# Reading an antibody interface with an XRE-family helix-turn-helix domain

The target is the XRE-family helix-turn-helix domain of a DNA-binding transcriptional regulator from the Terrabacteria group. The site spans helical surfaces and adjoining loops, mixing acidic, polar and hydrophobic side chains, and the binder is an antibody Fv. Nothing here is measured in the lab: both structures and outcomes are computed predictions.

Target sequence: MNNSLRAIRKSKGVTQAFISRELGYSYPSGYANIEMGRVKLSLHNAMKIAEILNVDVEDIFFDDELHTKGKKNNSA

Starting Fv: VH: QVQLVQSGAEVKKPGASVKVSCKAFGYNLIYRRIHWVRQAPGQGLEWVGWIRFNNGNTNYAQKFQGRVTMTRDTSISTAYMELSRLRSDDTAVYYCARPGLGDDKGHIWGQGTMVTVSS VL: DIQMTQSPSSVSASVGDRVTIACRASESVRYFFNWYQQRPGKAPQLLIYAASNLKSGVPSRFSGSGSGTDFTLTINSLQPEDFATYYCQQTFADPLTFGGGTKLEIK

Structure prediction before any mutation:
Amino acid sequence: MNNSLRAIRKSKGVTQAFISRELGYSYPSGYANIEMGRVKLSLHNAMKIAEILNVDVEDIFFDDELHTKGKKNNSA
Amino acid sequence: QVQLVQSGAEVKKPGASVKVSCKAFGYNLIYRRIHWVRQAPGQGLEWVGWIRFNNGNTNYAQKFQGRVTMTRDTSISTAYMELSRLRSDDTAVYYCARPGLGDDKGHIWGQGTMVTVSS
Amino acid sequence: DIQMTQSPSSVSASVGDRVTIACRASESVRYFFNWYQQRPGKAPQLLIYAASNLKSGVPSRFSGSGSGTDFTLTINSLQPEDFATYYCQQTFADPLTFGGGTKLEIK
Repeated sequence: MNNSLRAIRKSKGVTQAFISRELGYSYPSGYANIEMGRVKLSLHNAMKIAEILNVDVEDIFFDDELHTKGKKNNSA
Repeated sequence: QVQLVQSGAEVKKPGASVKVSCKAFGYNLIYRRIHWVRQAPGQGLEWVGWIRFNNGNTNYAQKFQGRVTMTRDTSISTAYMELSRLRSDDTAVYYCARPGLGDDKGHIWGQGTMVTVSS
Repeated sequence: DIQMTQSPSSVSASVGDRVTIACRASESVRYFFNWYQQRPGKAPQLLIYAASNLKSGVPSRFSGSGSGTDFTLTINSLQPEDFATYYCQQTFADPLTFGGGTKLEIK
């Protein structure tokens, strides 16, 4: 579900396990469930993840734009 | 209307400091970083660093480490860049910008602030 | 640091021409890549974000392509307002780095 988040994480070379530990989970599944959309991405966690990944919080929430990079923006 | 408006031009002597401001209008900075980029006369663009608006965290290009300080005031939506121990090769236009990923509405540049360093 | 090599450094062209500008990153930046236009005395203006997406309000004669290390900006049917300097930028890793610029001059 969170394709932009997954793309950003992979492109930064950061593991799910690392983010999970930084967020305070005992297991990698804590973050993995957020990335897969099994757990809703809260603004609180998005702010923490943006710090970890060195991006803007806004970049994480623009999933549709990053996900649809191959689609044309008619207003452009 | 979304804008980044910067403070006016500065003329400084070598060894002095300069502080440039960058105020946002119609634009919420809380979830964003403000970047500073400079351009010496006739030259290309050079990244100075960023400040994350919500917590004040910064990252500076190595060549400016120890000479640059970026701060912000959330109550007036303003970012600042202070460069100390100025040299003649610091003469440049200094831009604040939000060049972010994926948000074409959030790609904003200030008008630039000319800083001239001469004896 | 990721080096961005932009070519050519200048181009002389006529209204109506097709112009292509290249930018190469020293290591993969995937799609974290922008193109800017800078008119004399003005701040840079975003043209293309995420390698190929036109910023809102940018004419469709501009297009961006590429990913990873090799990127291209194309201007079809050059207009008088397009004579400016163009910069590429990677946004993959700090320090954010720019190409050296391409000055597009009227022939």

H: and L: mark the antibody's heavy and light chains, and residues without a prefix belong to the target. Numbering runs sequentially along each chain and follows no antibody scheme. Each mutant is compared with the template, meaning the best design so far, and its mutations are kept only if it scores above that template.

## The heavy chain around E51 and D56

The first mutant pairs H:R52M with H:G102E and scores below the template. In CDR-H2, H:R52 forms a salt bridge with E51 and hydrogen bonds to the backbone of A50 and V55, while H:G102 only grazes F62. The mutant has no reliable modelled pose. Methionine cannot replace those polar contacts, and glutamate adds negative charge near an acidic surface, so either mutation could be responsible.

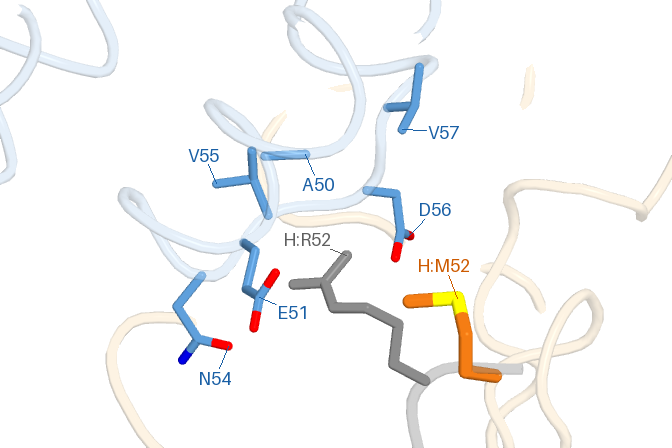
H:R52M beside A50, E51 and V55, with the old side chain in gray, the new one in orange and target residues in blue. The close-ups each come from a single predicted structure, whose polar contacts are dashed; the text counts only contacts that most of the models share.

H:R33Y together with H:N57R is computed to be unfavorable. H:R33 hydrogen bonds to the side chain and backbone of N54, lies against V55, and holds D56 through both a salt bridge and a backbone hydrogen bond. H:N57 hydrogen bonds to E51. The mutant cannot be placed with confidence, and the effects of disturbing these two sets of contacts cannot be separated.

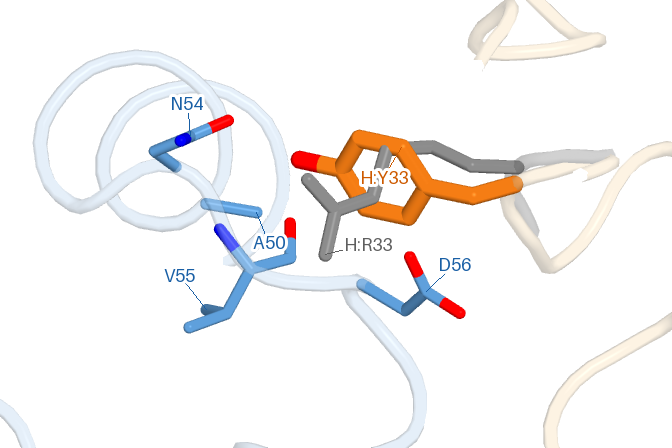
H:R33Y laid onto the template's pose, near N54, V55 and D56.

H:R33S on its own scores below the template. No dependable pose emerges, and this time a single position accounts for it. Serine is short and neutral, so it probably cannot span N54 and D56 as arginine does, and it offers no charge to pair with the aspartate.

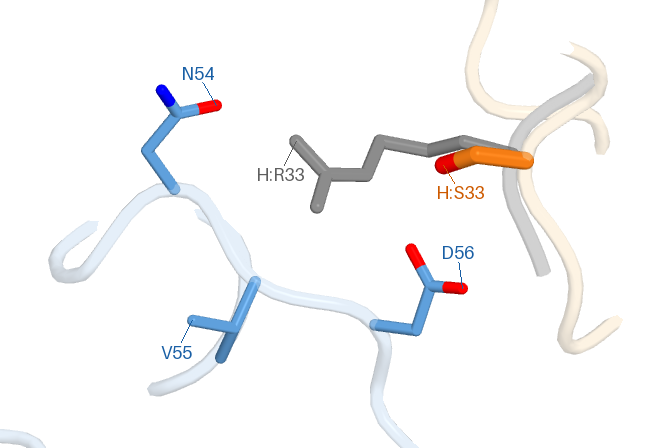
H:R33S overlaid on the template's pose, with N54, V55 and D56.

Combining H:R33S with L:R30K is also computed to be unfavorable. L:R30 rests against S11 in the template, and lysine preserves its charge, but the mutant's placement is uncertain. Since H:R33S is unfavorable alone, this says little about the lysine.

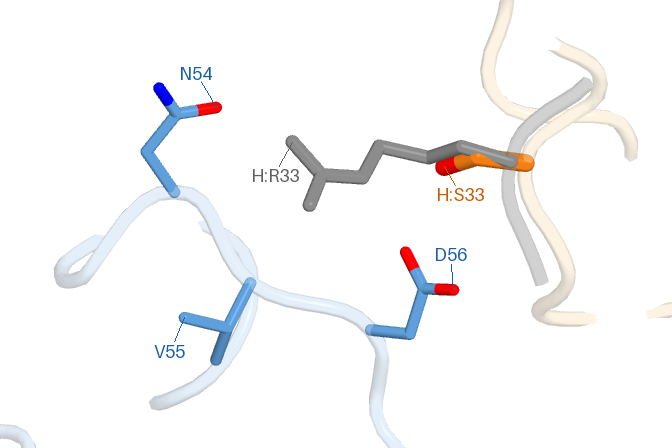
H:R33S from the double mutant, superimposed on the template's pose beside N54, V55 and D56.

H:R32L scores about level with the template and is not kept. The arginine's salt bridge with E58 gives way to leucine packing against D56. Meanwhile H:Y27 gains packing and a hydrogen bond with E58, and H:Y31 adds a backbone hydrogen bond to the same residue. These new contacts plausibly offset the lost charge pair.

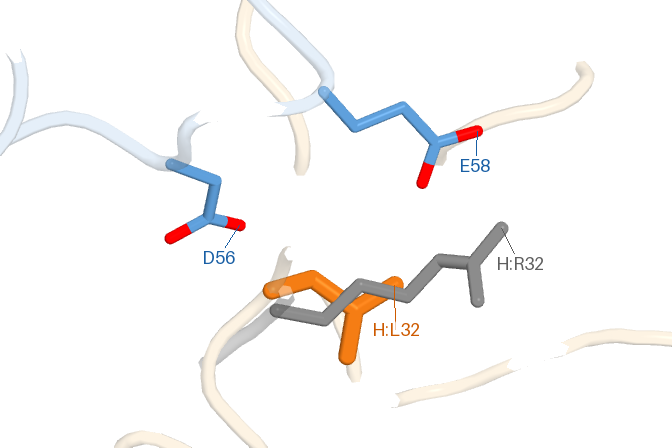
H:R32L next to D56 and E58.

## The light-chain edge and the acidic patch

L:Y31F is computed to be roughly neutral, so the template stays. The tyrosine lies against L66, whereas the phenylalanine contacts S11, and H:Y31 gains a backbone hydrogen bond with E58. The hydroxyl of this CDR-L1 residue therefore seems to contribute little.

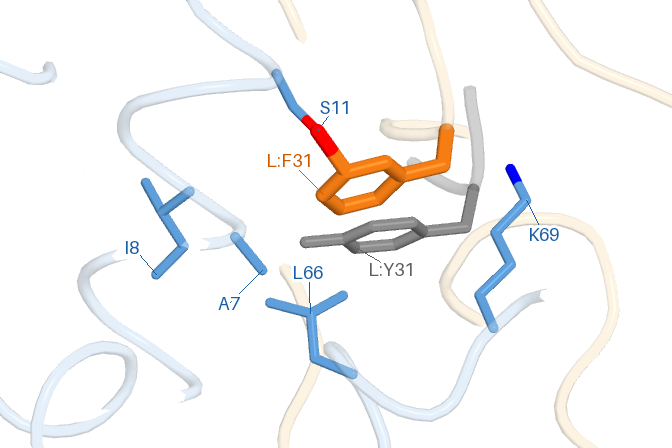
L:Y31F among target residues including S11 and L66.

In CDR-L2, L:A50I scores below the template. The alanine has no consistent contact with the target and the mutant has no trustworthy pose, so the contacts do not explain the result. One possibility is that a bulkier, branched side chain crowds the neighboring antibody loops.

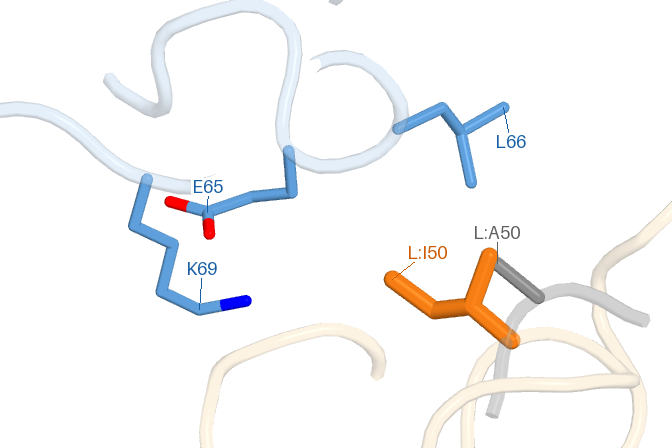
L:A50I shown with E65, L66 and K69.

The charge reversal H:R98E is computed to be unfavorable. From CDR-H3, H:R98 forms salt bridges with the acidic cluster of D56, E58 and D59. With glutamate there, the complex is no longer confidently modelled. The likely reason is electrostatic, since a carboxylate would be repelled by the same groups that attract arginine.

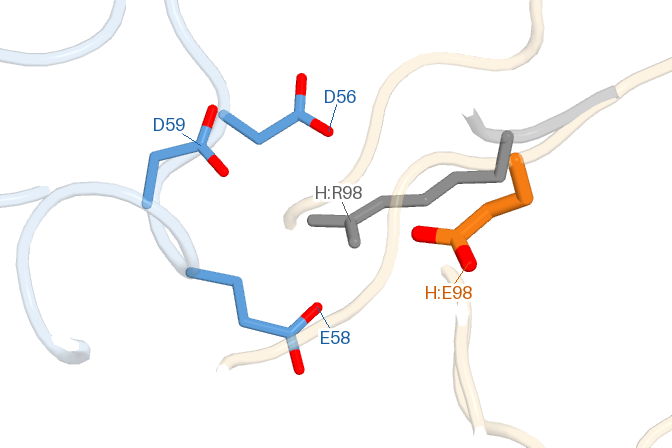
H:R98E laid onto the template's pose, facing D56, E58 and D59.

A mutant carrying H:R33L and L:R30T scores below the template. It alters both the network around N54 and D56 and the light-chain contact with S11, and yields no reliable pose. Leucine can mimic the hydrocarbon stem of arginine but not its charged, hydrogen-bonding tip. That fits the other H:R33 mutants, although the threonine may also contribute.

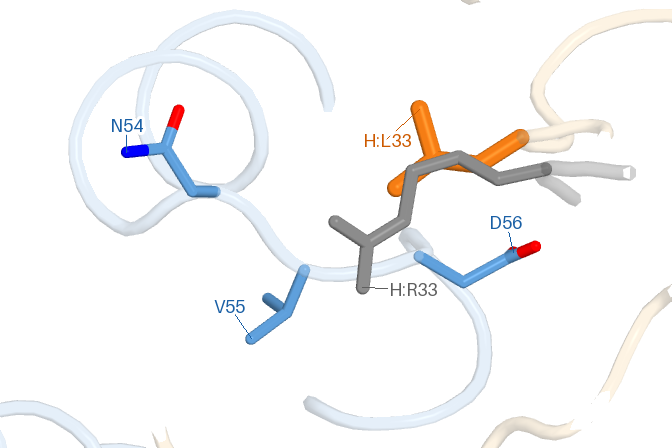
H:R33L alongside N54, V55 and D56.

## The helix faces and the surroundings of N54

H:N54Y with H:G102L is computed to be favorable, and this mutant becomes the template. H:N54 simply sits against M47. The tyrosine contacts both M47 and V57, and hydrogen bonds to E51 and the M47 backbone. In CDR-H3, the glycine's glancing contact with F62 is replaced by leucine packing against I8. The pose shifts, and H:N57 loses its hydrogen bond to E51.

Both mutations put larger side chains against hydrophobic residues on the target's helices, which may bury more nonpolar surface. Neither is tested alone, so the credit belongs to the pair.

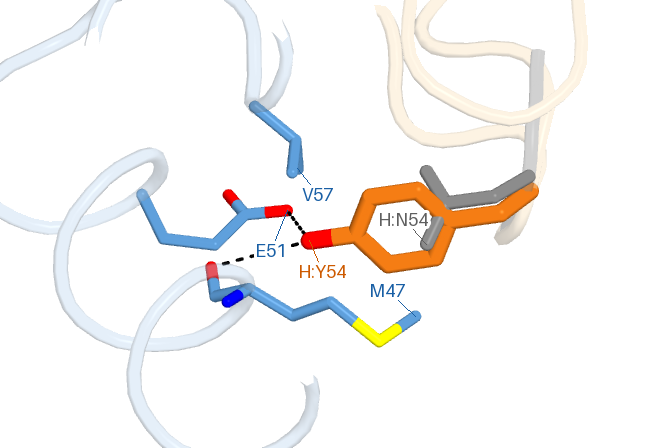
H:N54Y with M47, E51 and V57, the earlier binder laid onto the mutant's pose.

L:L96Y scores above the template and is carried forward. This CDR-L3 leucine has no persistent target contact, and the tyrosine only brushes N54. So light a touch hardly explains the gain. The ring might fill space between the variable domains or steady nearby loops, but that is conjecture.

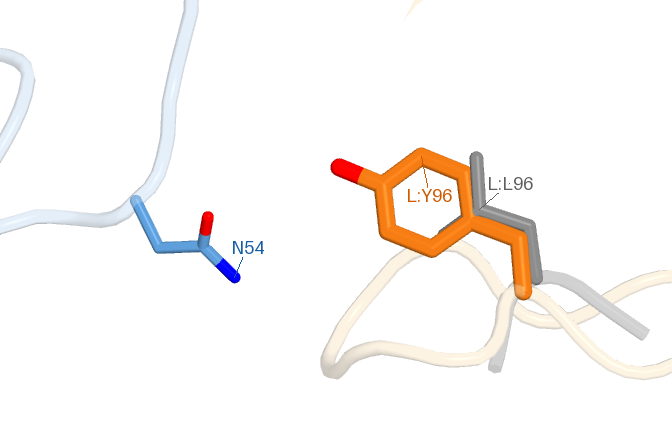
L:L96Y near the target's N54.

## CDR-H1 and CDR-H2 along L43 to E58

H:R52K scores far below the template. Here H:R52 lies along E51 and hydrogen bonds to the V55 backbone, while the lysine mutant has no convincing pose. Because the charge is unchanged, the position probably depends on arginine's reach and its flat guanidinium group, which can donate hydrogen bonds in a geometry that neither lysine nor methionine reproduces.

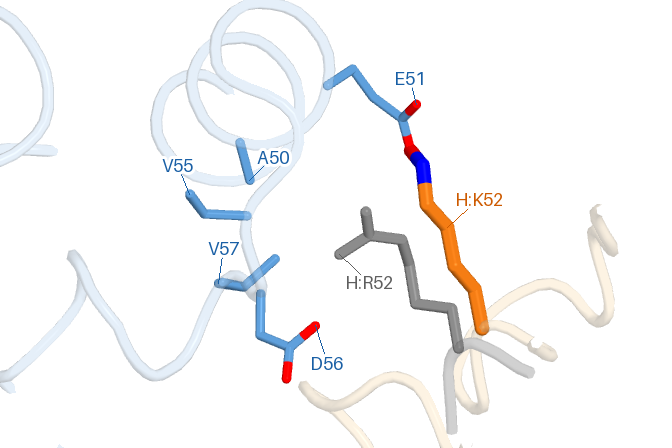
H:R52K with target residues including E51 and V55.

The pair H:Y31M and H:Y54W is computed to be unfavorable. Methionine retains the backbone hydrogen bonds to V57 and E58 and still touches V57, but loses the tyrosine's contact with L43. Tryptophan sits against M47, as H:Y54 does in this template, and H:R98 picks up a salt bridge with E58. The cost may come from uncovering L43 or from a poorer fit of the larger ring, and this mutant cannot distinguish the two.

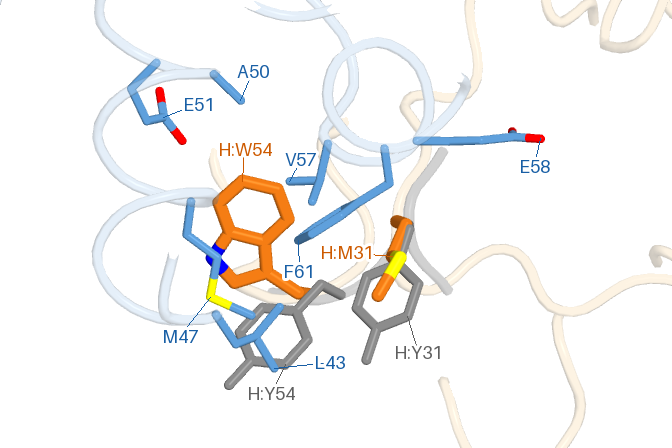
H:Y31M and H:Y54W around L43, M47, V57 and E58.

H:Y54K scores below the template. Both side chains contact M47, so a change of partner is not the explanation. Presumably an aromatic face suits the methionine better than a flexible chain with a charged end. Adding positive charge does not automatically help, even near an acidic site.

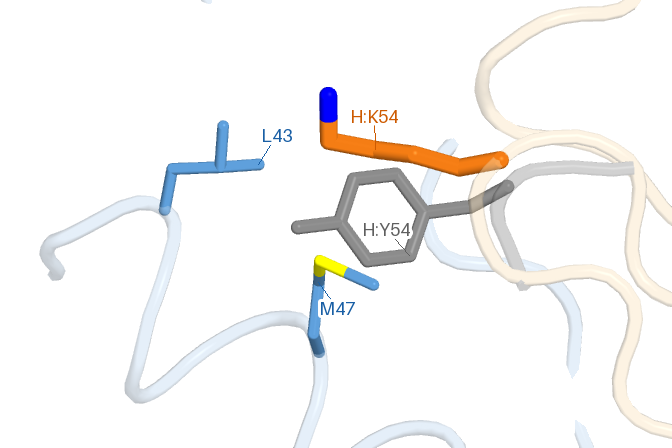
H:Y54K beside L43 and M47.

H:R33Y, now as a single mutation, is computed to be strongly unfavorable. The template's arginine still engages N54, V55 and D56, and the mutant cannot be positioned reliably. Tyrosine supplies bulk and a hydroxyl, but apparently neither substitutes for a cation that pairs with D56 while hydrogen bonding to N54.

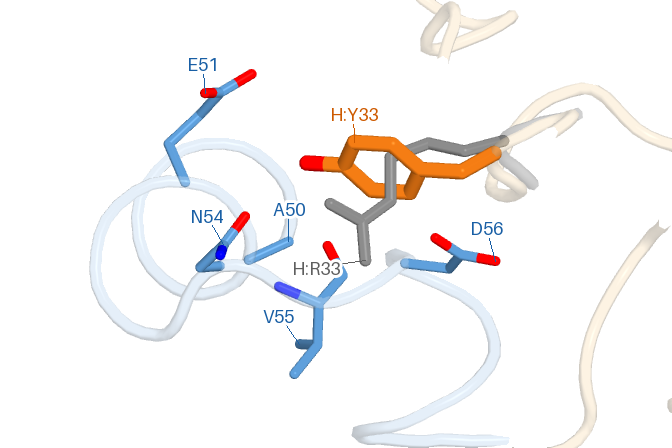
H:R33Y superimposed on the template's pose, with E51, N54, V55 and D56.

H:Y31P combined with L:D94L scores far below the template. H:Y31 covers L43 and V57 and pairs its backbone with those of V57 and E58, while L:D94 hydrogen bonds to N54. The mutant's pose is uncertain, but both mutations are plausible causes. Proline lacks an amide hydrogen and constrains the loop, and a leucine side chain cannot hydrogen bond.

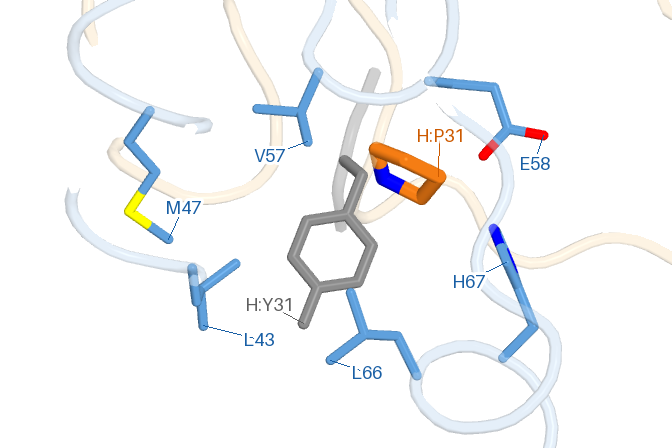
H:Y31P overlaid on the template's pose, near L43, M47, V57 and E58.

## CDR-L1 at S11 and K12

L:F32L scores far above the template and is kept. Leucine contacts S11 and K12 just as phenylalanine does, and the differences appear elsewhere: H:L102 gains packing against A7 and S11, and L:R30 reaches G13. A reasonable inference is that the smaller side chain lets this helix end settle closer to both CDR-L1 and CDR-H3, so the benefit comes through its neighbors.

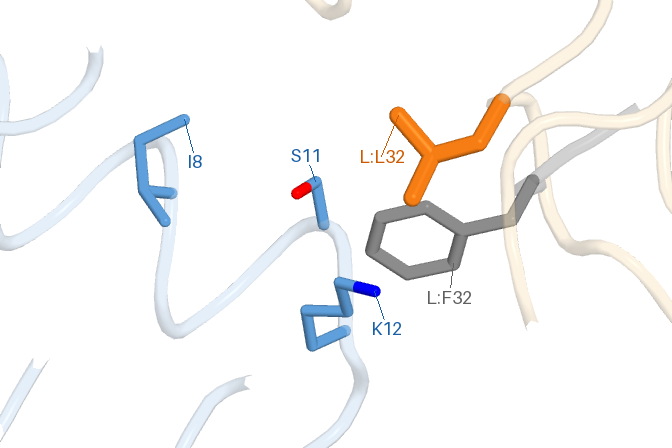
L:F32L with I8, S11 and K12.

## The interface as a whole

The best design carries H:N54Y, H:G102L, L:L96Y and L:F32L. It scores far above the starting Fv, and its interface is predicted with confidence.

Final Fv: VH: QVQLVQSGAEVKKPGASVKVSCKAFGYNLIYRRIHWVRQAPGQGLEWVGWIRFYNGNTNYAQKFQGRVTMTRDTSISTAYMELSRLRSDDTAVYYCARPGLLDDKGHIWGQGTMVTVSS VL: DIQMTQSPSSVSASVGDRVTIACRASESVRYLFNWYQQRPGKAPQLLIYAASNLKSGVPSRFSGSGSGTDFTLTINSLQPEDFATYYCQQTFADPYTFGGGTKLEIK

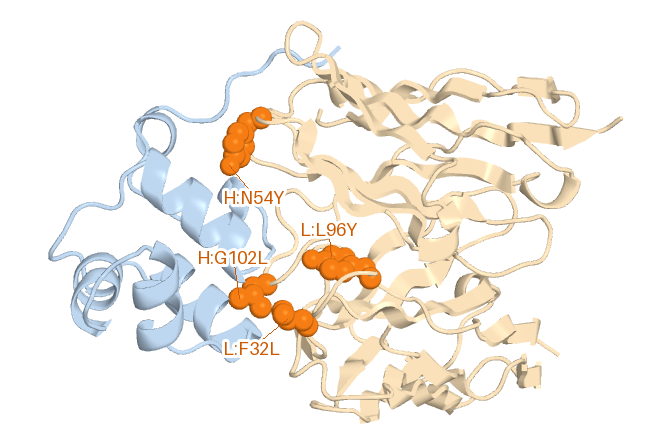
The final complex, with the target in pale blue, the binder in pale orange and side chains that differ from the start as orange spheres.

The predictions favor a polar center built around the target's N54 to D59. It calls for arginines at H:R33 to engage N54 and D56, at H:R52 to reach the V55 backbone, and at H:R98 to pair with D56 and D59. H:Y31 adds backbone pairing and covers L43, M47 and V57, while H:N55 and L:D94 hydrogen bond to E51 and N54, respectively.

Around that center, they favor well-sized packing groups: H:Y54 on M47 together with H:L102 on A7, I8 and S11, and leucine over phenylalanine at L:L32. Tyrosine is also preferred at L:Y96, for less clear reasons. H:R32 tolerates leucine and L:Y31 tolerates phenylalanine, without a predicted gain.

The predictions argue against replacing the central arginines, even with lysine in the case of H:R52, and against pointing a carboxylate at the acidic cluster. Lysine against M47 and isoleucine in place of L:A50 are also disfavored. Replacing H:Y31 or L:D94 looks risky too, though that evidence comes only from double mutants.